# Tuning a minibinder against a tRNA-uridine aminocarboxypropyltransferase

The binder covers a mixed surface on a tRNA-uridine aminocarboxypropyltransferase from Burkholderiales. A helix presents a tryptophan among positively charged side chains, next to a loop bearing tyrosine and proline and a patch of leucines.

Target sequence: MSRHCPRCLRARCLCALALQPPLQHDTELVILQHPLEQFEVKGTARLLALSLNRCRLEVGEVFAPLPNPEQRIEALLYPGGESLLAPDVPAQRLRLYALDGSWRKSRLLLHRNPWLQALPRVHLETLPSSAYTVRKAHAGHQLSTLEACGLALDQLEAAPVFKPALDGVLAGLVQALSRRAPDSNLHGPDSG

Starting binder, 64 residues: MSSRFKLIIVVEDEDGVLYRREVENPSDEELDRIMEEIFEEFGVDEDGELFFFNGHWYIKINLR

Structure prediction before any mutation:
């Protein structure tokens, strides 16, 4: 038997934290994750993918352009860039890529995958989302791929339900990690 | 013409914020150049944290 859960890849399975049944949405979400991120204790990508009905997690450093049989318009959730996704693209016609990693890892991913760098970018509107997330970020945690994807889905699906639900998943993860037994001595494989 | 995008770059140490810059709708090249200047000025670690908080993207660099 593997020492890790095959679905959430954690030594102590946390699949119960994911939303079940998954949230229903039309936007196809693809999370691109560096192999070294797969086992990060604070990582949220796997739980996000388990909580959404139209979300894929792809692990690698170099990606061939993914098959696009529905001919969806492809965009990237990432800061910067000059090319913006047109505001009137319907969710069922959209595939959104998100990158799971630190600043340097995300830059490396874009450099090694020029087709990703060339995609139009989705910029998150601040006004409606800030009404939902006035609170301070969780202590000791980055608001990472999961929160940004939640805000993006609220915007792209025109339904303010994704961020709140996914915040619940994040809160559960933070709580679970805070009560973590010290059998690994320092709250997981990374003592930092 | 979209100018609503804002990226906030913060350098902190244990005493507080040492540097804060808001960059409106930077190109990839502009962003890379700005980050290189900051790394050179502060002698920071090789990486920063990229996250979205309270309506804005952040790159946060912790000195230590």
């Amino acid at each position: 038997m593997s020492r890790h859960c095959p679905r959430c890849l954690r030594a102590r399975c946390l699949c119960a934290l994911a939303l079940q049944p998954p949230l229903q949405h039309d936007t196809e979400l693809v999370i691109l994750q560096h192999p070294l991120e797969q086992f990060e204790v604070k990582g949220t990508a796997r739980l996000l993918a388990l909580s959404l009905n139209r979300c894929r997690l792809e692990v690698g450093e170099v990606f061939a352009p993914l098959p696009n049989p529905e001919q969806r318009i492809e965009a990237l959730l990432y800061p910067g860039g000059e090319s913006l996704l047109a505001p009137d693209v319907p969710a069922q016609r959209l595939r959104l890529y998100a990158l799971d990693g630190s600043w340097r890892k995300s830059r490396l991913l874009l450099h090694r995958n020029p087709w990703l760098q060339a995609l139009p970018r989705v910029h998150l509107e601040t006004l409606p989302s800030s009404a939902y997330t006035v609170r301070k970020a969780h202590a000791g945690h980055q608001l990472s791929t999961l929160e940004a994807c939640g805000l993006a889905l609220d915007q792209l699906e025109a339904a303010p339900v994704f961020k709140p639900a996914l915040d619940g998943v994040l809160a559960g993860l933070v709580q679970a990690l805070s009560r973590r037994a010290p059998d690994s001595n320092l709250h997981g494989p990374d003592s930092g | 013409m979209s100018s609503r995008f804002k990226l906030i770059i913060v350098v902190e140490d244990e005493d507080g914020v040492l540097y804060r810059r808001e960059v409106e709708n930077p190109s990839d090249e502009e962003l890379d150049r700005i980050m290189e200047e900051i790394f050179e000025e502060f002698g920071v670690d090789e990486d920063g944290e990229l996250f979205f908080f309270n309506g804005h993207w952040y790159i946060k660099i912790n000195l230590r």

Every complex here is a computed model, and every outcome a prediction rather than a measurement. Replaced residues always belong to the binder, and the partners they touch belong to the target. Each round starts from the incumbent, the best design so far.

## Round 1

The binder takes glutamate in place of Phe39 and alanine in place of Gly48. Phe39, on the helix, rests against target Arg104. Gly48, in a loop, shares a backbone hydrogen bond with target Trp103.

Versus the starting design, this variant is probably the stronger binder, and it becomes the incumbent.

Glu39 forms a salt bridge with Arg104, while Ala48 keeps the backbone bond and adds packing against Trp103. Charge pairing and the extra methyl group are both plausible benefits, though their effects cannot be separated.

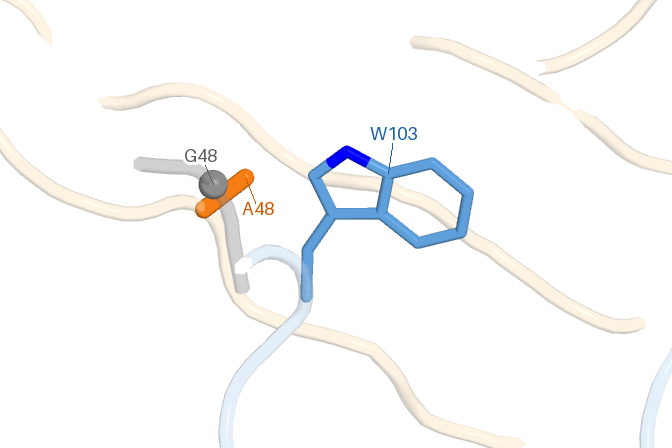
Alanine (orange) in place of Gly48 (gray), beside target Trp103 (blue). Each close-up shows one of several predicted models, with close polar atoms joined by dashes; some don't hold up in repeat predictions, and the text doesn't count them.

## Round 2

This round puts tyrosine in place of Val11, glutamate in place of Asp32, phenylalanine in place of Glu39 and glycine in place of Ala48. Val11 has no lasting target contact, Asp32 pairs with Arg107, Glu39 pairs with Arg104, and Ala48 sits against Trp103.

The four replacements are assessed together. Predicted verdict: a large loss.

The variant cannot be placed reliably on the target. Undoing the previous round may contribute, but the starting design has a pose with Phe39 and Gly48, so the bulkier Tyr11 and longer Glu32 are also suspects.

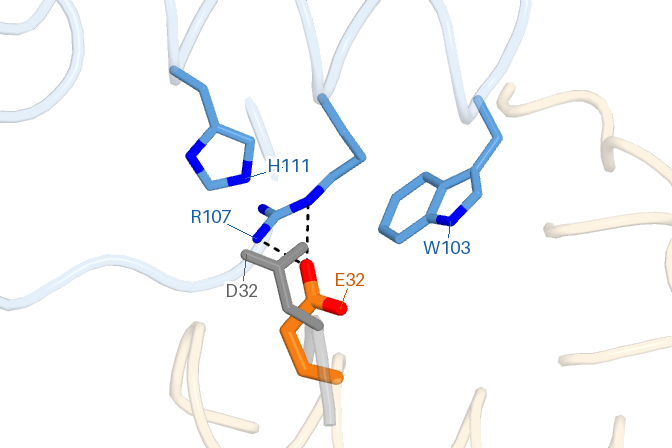
Glutamate in place of Asp32, with target Trp103, Arg107 and His111.

## Round 3

The variant has leucine in place of both Phe5 and Trp57. Loop residue Phe5 touches target Pro79 and His123, and Trp57, on the fourth strand, covers Leu77, Tyr78 and Pro79.

Predicted binding deteriorates sharply.

No dependable pose emerges. Leucine is hydrophobic but lacks the flat face that aromatic rings offer to proline, so the pair may leave Pro79 poorly covered.

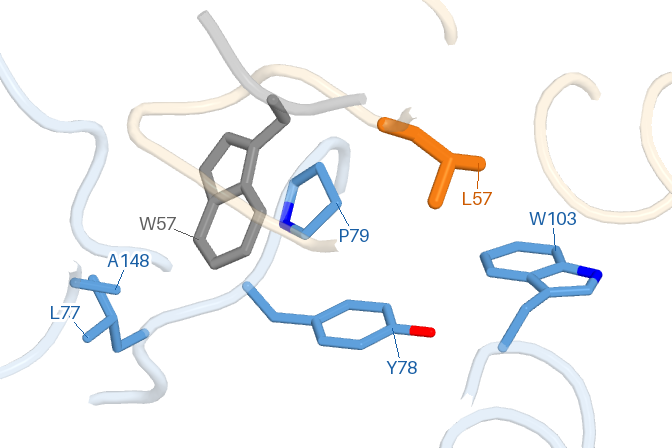
Leucine in place of Trp57, overlaid on the incumbent's pose, with target Leu77, Tyr78 and Pro79.

## Round 4

The replacements are arginine in place of Asp47, valine in place of Phe53, isoleucine in place of Trp57 and histidine in place of Lys60. Asp47 hydrogen-bonds to target Ser102 and the Arg104 backbone. Phe53 touches Tyr132, Trp57 covers Leu77 through Pro79, and Lys60 grazes His138.

Versus the incumbent, this variant is predicted to be much the weaker binder.

Its position on the target is unresolved. Arginine would bring positive charge to an already basic helix, and isoleucine removes a broad ring. Either could hurt.

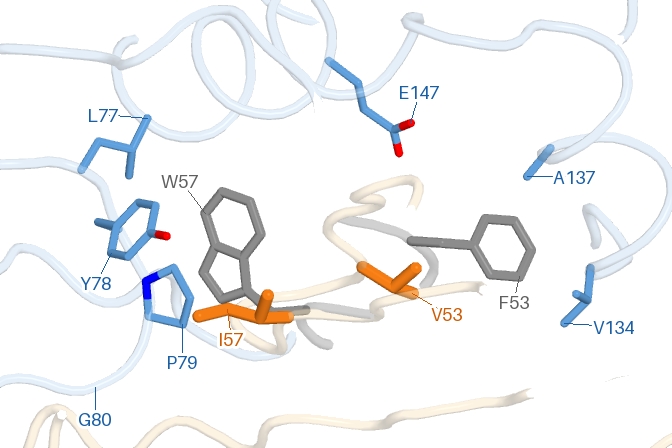
Isoleucine in place of Trp57 and valine in place of Phe53, overlaid on the incumbent's pose, with target Tyr78, Pro79 and Val134.

## Round 5

The binder takes methionine in place of Leu7 and tyrosine in place of Leu50. Leu7, on the first strand, only brushes target Pro79. Leu50, on the third, lies against Tyr78 and Trp103.

The pair is evaluated. Predicted verdict: a gain, and both replacements carry forward.

Met7 now packs against Pro79. Tyr50 keeps the old partners, reaches Pro79, Ser102 and Ser106, and hydrogen-bonds through its backbone to Ser144. A large ring with a polar tip seems suited to this partly polar pocket, though methionine's longer reach may also help.

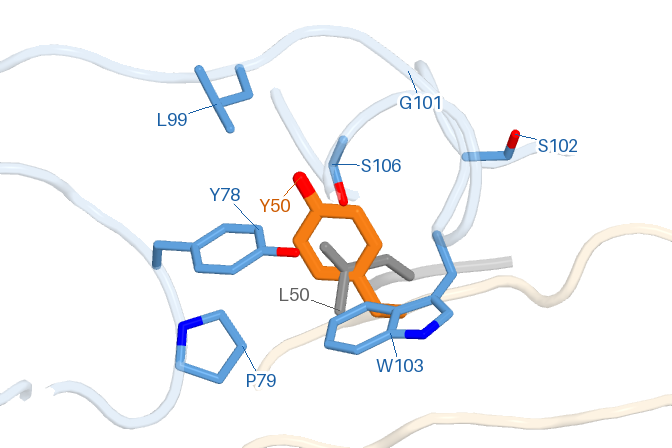
Tyrosine in place of Leu50, with target Tyr78, Pro79, Ser102, Trp103 and Ser106.

## Round 6

This round puts methionine in place of Tyr50 and tryptophan in place of Lys60. Tyr50 holds the contacts just described, while Lys60, on the fourth strand, skims target Lys136.

Modelled binding deteriorates, so the incumbent stays.

Met50 touches Tyr78, Pro79 and Trp103 but loses Ser102, Ser106 and the bond to Ser144. Binder Asp47 loses its bond to the Trp103 backbone, and binder Trp57 leaves Tyr78. New packing, including Trp60 against His138, apparently fails to offset a looser centre.

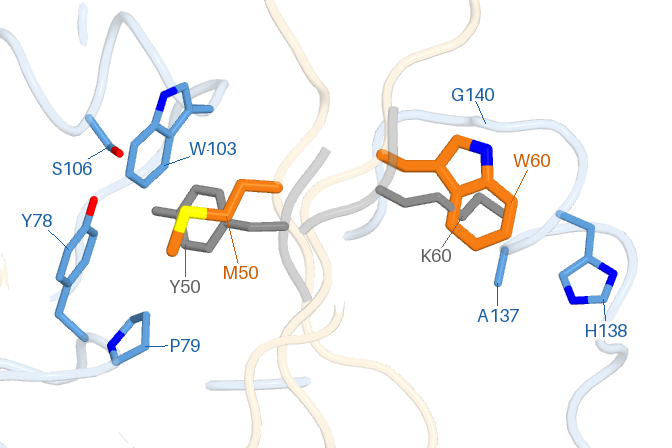
Methionine in place of Tyr50 and tryptophan in place of Lys60, with target Tyr78, Trp103 and His138.

## Round 7

The variant has tyrosine in place of Phe5, aspartate in place of both Glu24 and Asn54, and leucine in place of Ile59. In the incumbent, Phe5 and Glu24 make no persistent target contact. Asn54 touches Tyr132 and bonds to the Ser129 backbone, and Ile59 meets Trp103.

Versus the incumbent, this variant is expected to be the stronger binder. All four replacements are kept.

Tyr5 settles on Pro79 and Gly80, Leu59 retains Trp103, and neither aspartate engages the target. Elsewhere, binder Ser3 gains Leu84 and binder Met35 leaves Trp103. Better coverage of the target's proline loop may explain the gain, but no replacement is isolated.

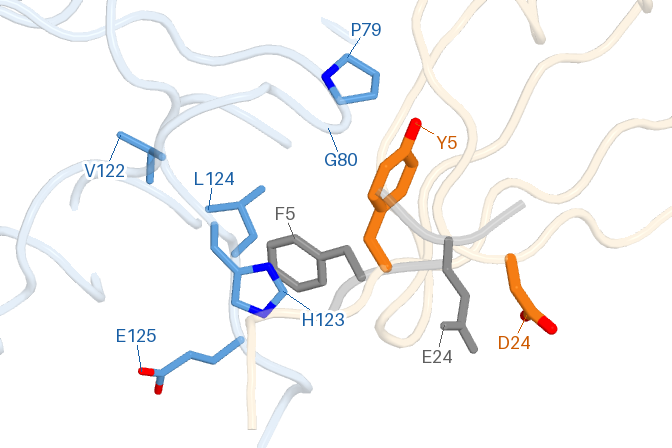
Tyrosine in place of Phe5 and aspartate in place of Glu24, with target Pro79, Gly80 and His123.

## Round 8

The binder takes phenylalanine in place of Tyr5 and methionine in place of Tyr50. Tyr5 lies on target Pro79 and Gly80. Tyr50 fills its pocket and now also hydrogen-bonds to the Leu99 backbone.

Both are assessed together. Predicted verdict: a large loss.

The pose shifts. Phe5 keeps both partners, whereas Met50 retains only Tyr78, Trp103 and the backbone bond to Ser144. Binder Trp57 again leaves Tyr78. Both losing variants with Met50 shed pocket contacts, suggesting that a flexible chain cannot stand in for tyrosine's ring and hydroxyl.

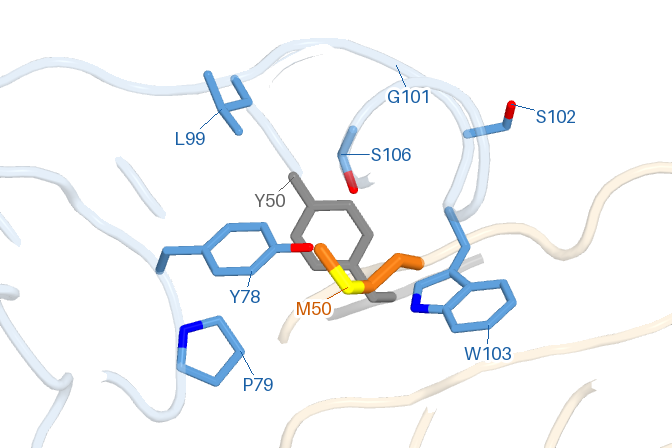
Methionine in place of Tyr50, with target Tyr78, Leu99, Trp103 and Ser106.

## Round 9

The replacements are glycine in place of Ala48 and glutamate in place of Phe53. Ala48 shares a backbone bond with target Trp103, and Phe53, on the third strand, currently has no stable partner.

Computed binding deteriorates steeply.

No trustworthy pose results, and the old contacts do not explain why, since glycine can make the same bond. A more flexible loop or a destabilized strand is possible.

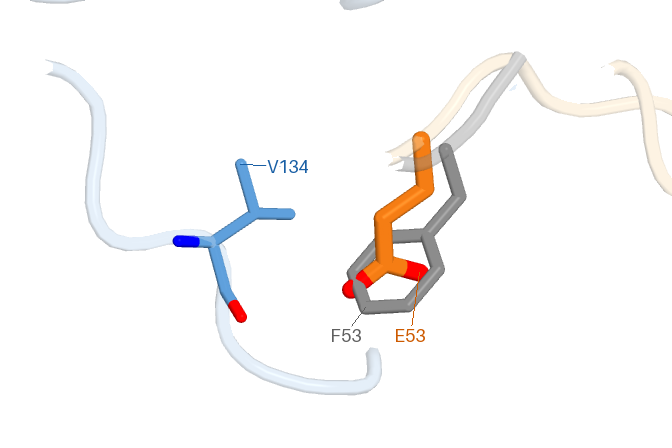
Glutamate in place of Phe53, overlaid on the incumbent's pose, with target Val134.

## Round 10

This round puts arginine in place of both Glu12 and Glu46, leucine in place of Asp28 and alanine in place of Asp45. Asp28, on the helix, forms salt bridges with target Arg107 and Arg121. The Asp45 backbone bonds to Arg104, while Glu12 and Glu46 graze Lys136 and Arg104, respectively.

Versus the incumbent, this variant is predicted to bind far more weakly.

It has no reliable placement. Removing four acids and adding two bases probably spoils the charge match with this arginine-rich surface.

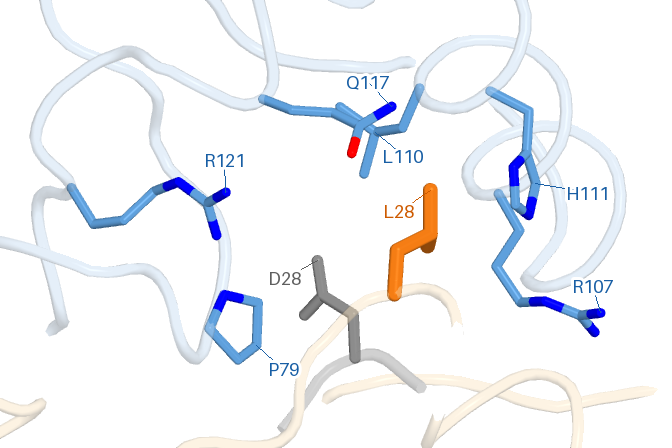
Leucine in place of Asp28, with target Arg107, His111 and Arg121.

## Round 11

The variant has glutamine in place of Glu49 and phenylalanine in place of Trp57. Glu49, on the third strand, touches target His141, and Trp57 rests on Tyr78 and Pro79.

The pair is evaluated. Predicted verdict: a large loss.

Although both replacements are conservative, the modelled complex becomes uncertain. Leucine, isoleucine and phenylalanine at position 57 all accompany large losses, hinting that the full indole ring matters. None is tested alone, however, and here the lost charge could contribute.

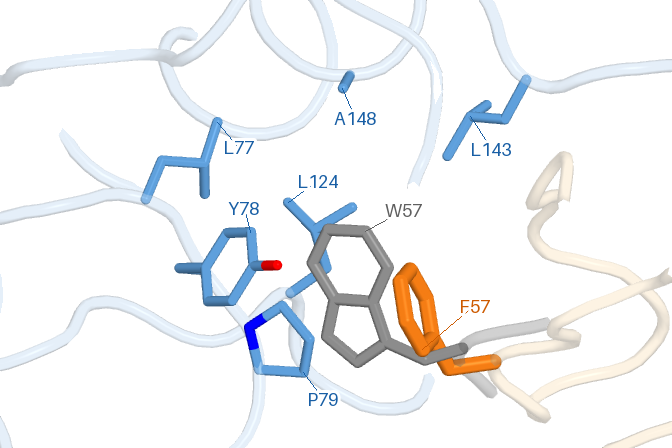
Phenylalanine in place of Trp57, with target Leu77, Tyr78 and Pro79.

## Round 12

The binder takes leucine in place of Asp28, arginine in place of Leu31, tyrosine in place of Glu39 and serine in place of Ala48. Asp28 pairs with target Arg107 and Arg121, and Glu39 with Arg104. Leu31 and the Ala48 backbone both meet Trp103.

Predicted binding falls off severely.

New contacts cannot be assigned. The binder's helix gives up salt-bridging acids and puts a charge where leucine covered Trp103, which likely harms both charge pairing and packing.

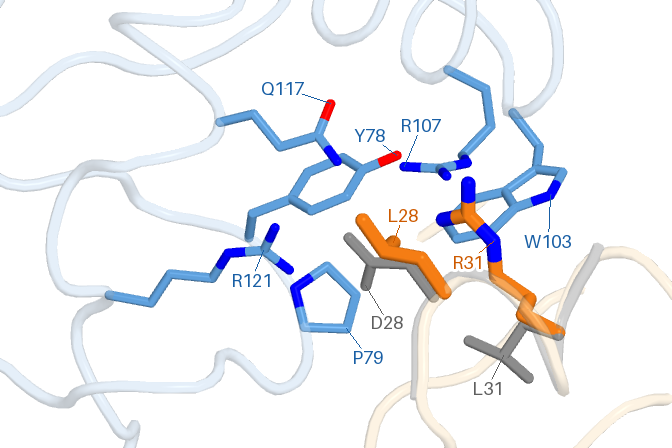
Leucine in place of Asp28 and arginine in place of Leu31, overlaid on the incumbent's pose, with target Trp103, Arg107 and Arg121.

## Round 13

The replacements are asparagine in place of Arg4, glutamine in place of Tyr5, methionine in place of Asp47 and histidine in place of Gly55, all in loops. Arg4 brushes target His123, Gly55 brushes Thr126, and Tyr5 covers Pro79 and Gly80. Asp47 hydrogen-bonds to Ser102 and the backbone of Trp103, Arg104 and Lys105.

Versus the incumbent, this variant is expected to be a far weaker binder.

No pose is convincing. Asp47 appears to cap the start of the target helix by accepting bonds from exposed amides, a role methionine cannot fill. Losing the Tyr5 ring may add to the cost.

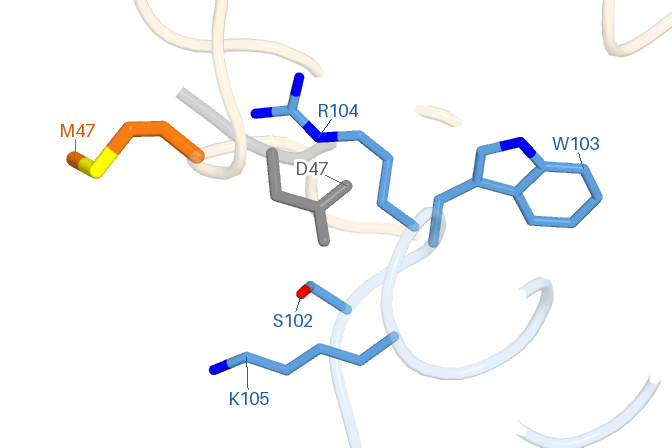
Methionine in place of Asp47, overlaid on the incumbent's pose, with target Ser102 through Lys105.

## Round 14

This round puts tryptophan in place of Asp28 and serine in place of Glu49. Asp28 bridges target Arg107 and Arg121, and Glu49 lies against His141.

The two are assessed together. Predicted verdict: a large loss.

The binder finds no clear seat. Every variant lacking Asp28 fares badly, consistent with a need for its salt bridges, but the same holds for Glu49, so the cause remains open.

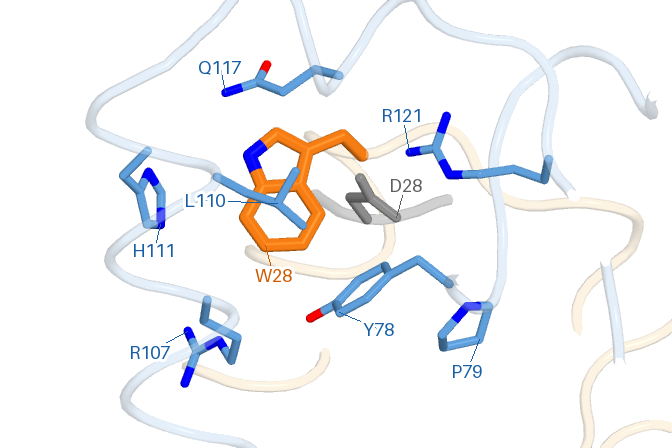
Tryptophan in place of Asp28, with target Arg107, His111 and Arg121.

## Round 15

The variant has tyrosine in place of both Asp32 and Phe53, tryptophan in place of Tyr50 and isoleucine in place of Phe52. Asp32 pairs with target Arg107, Tyr50 fills the pocket beside Trp103, and Phe52 covers Leu124 and Leu151. Phe53 has no lasting contact.

Modelled binding deteriorates greatly.

There is no dependable pose to inspect. Tryptophan may overfill the pocket, while the other replacements remove a salt bridge and shrink the side chain facing the leucines.

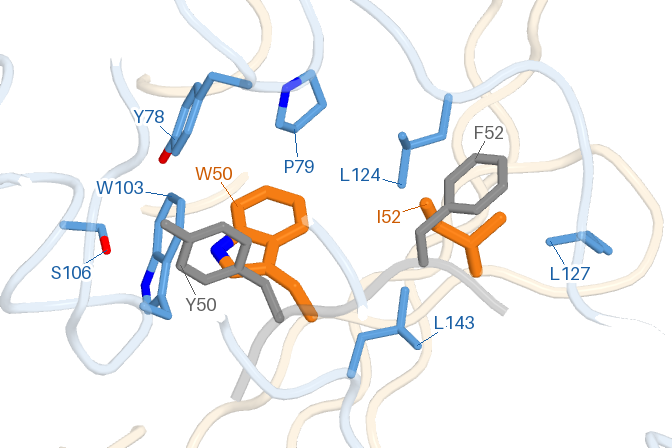
Tryptophan in place of Tyr50 and isoleucine in place of Phe52, with target Tyr78, Trp103 and Leu124.

## What the target wants

The best design is the round 7 variant, which also carries the replacements from rounds 1 and 5. It is predicted to bind far better than the start, with a confidently modelled interface.

Final sequence: MSSRYKMIIVVEDEDGVLYRREVDNPSDEELDRIMEEIEEEFGVDEDAEYFFFDGHWYLKINLR

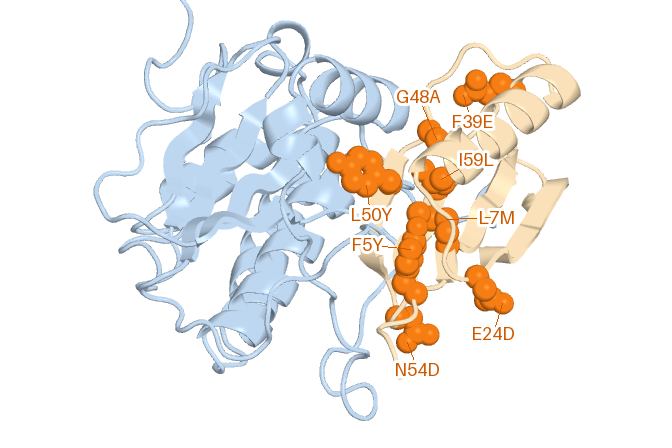
The final complex, with the target pale blue, the binder pale orange and side chains that differ from the start as orange spheres.

The predictions favor an aromatic centre. Binder Tyr50 fills the pocket by target Tyr78 and Trp103 and bonds to the Leu99 backbone. Binder Trp57, Tyr5 and Met7 surround target Pro79, binder Leu31 and Leu59 give target Trp103 hydrophobic cover, and binder Phe52 meets the leucine patch.

Around that centre they favor acids on the binder: Asp28 facing target Arg107 and Arg121, Asp32 facing Arg107, and Glu39 facing Arg104. At the start of the target helix they favor the hydrogen-bond acceptor Asp47, followed by a small alanine.

They disfavor combinations that strip these acids, add positive charge near the target's arginines, shrink binder Trp57 or exchange binder Tyr50 for methionine or tryptophan. Because every round changes several residues, these patterns are better supported than any single replacement.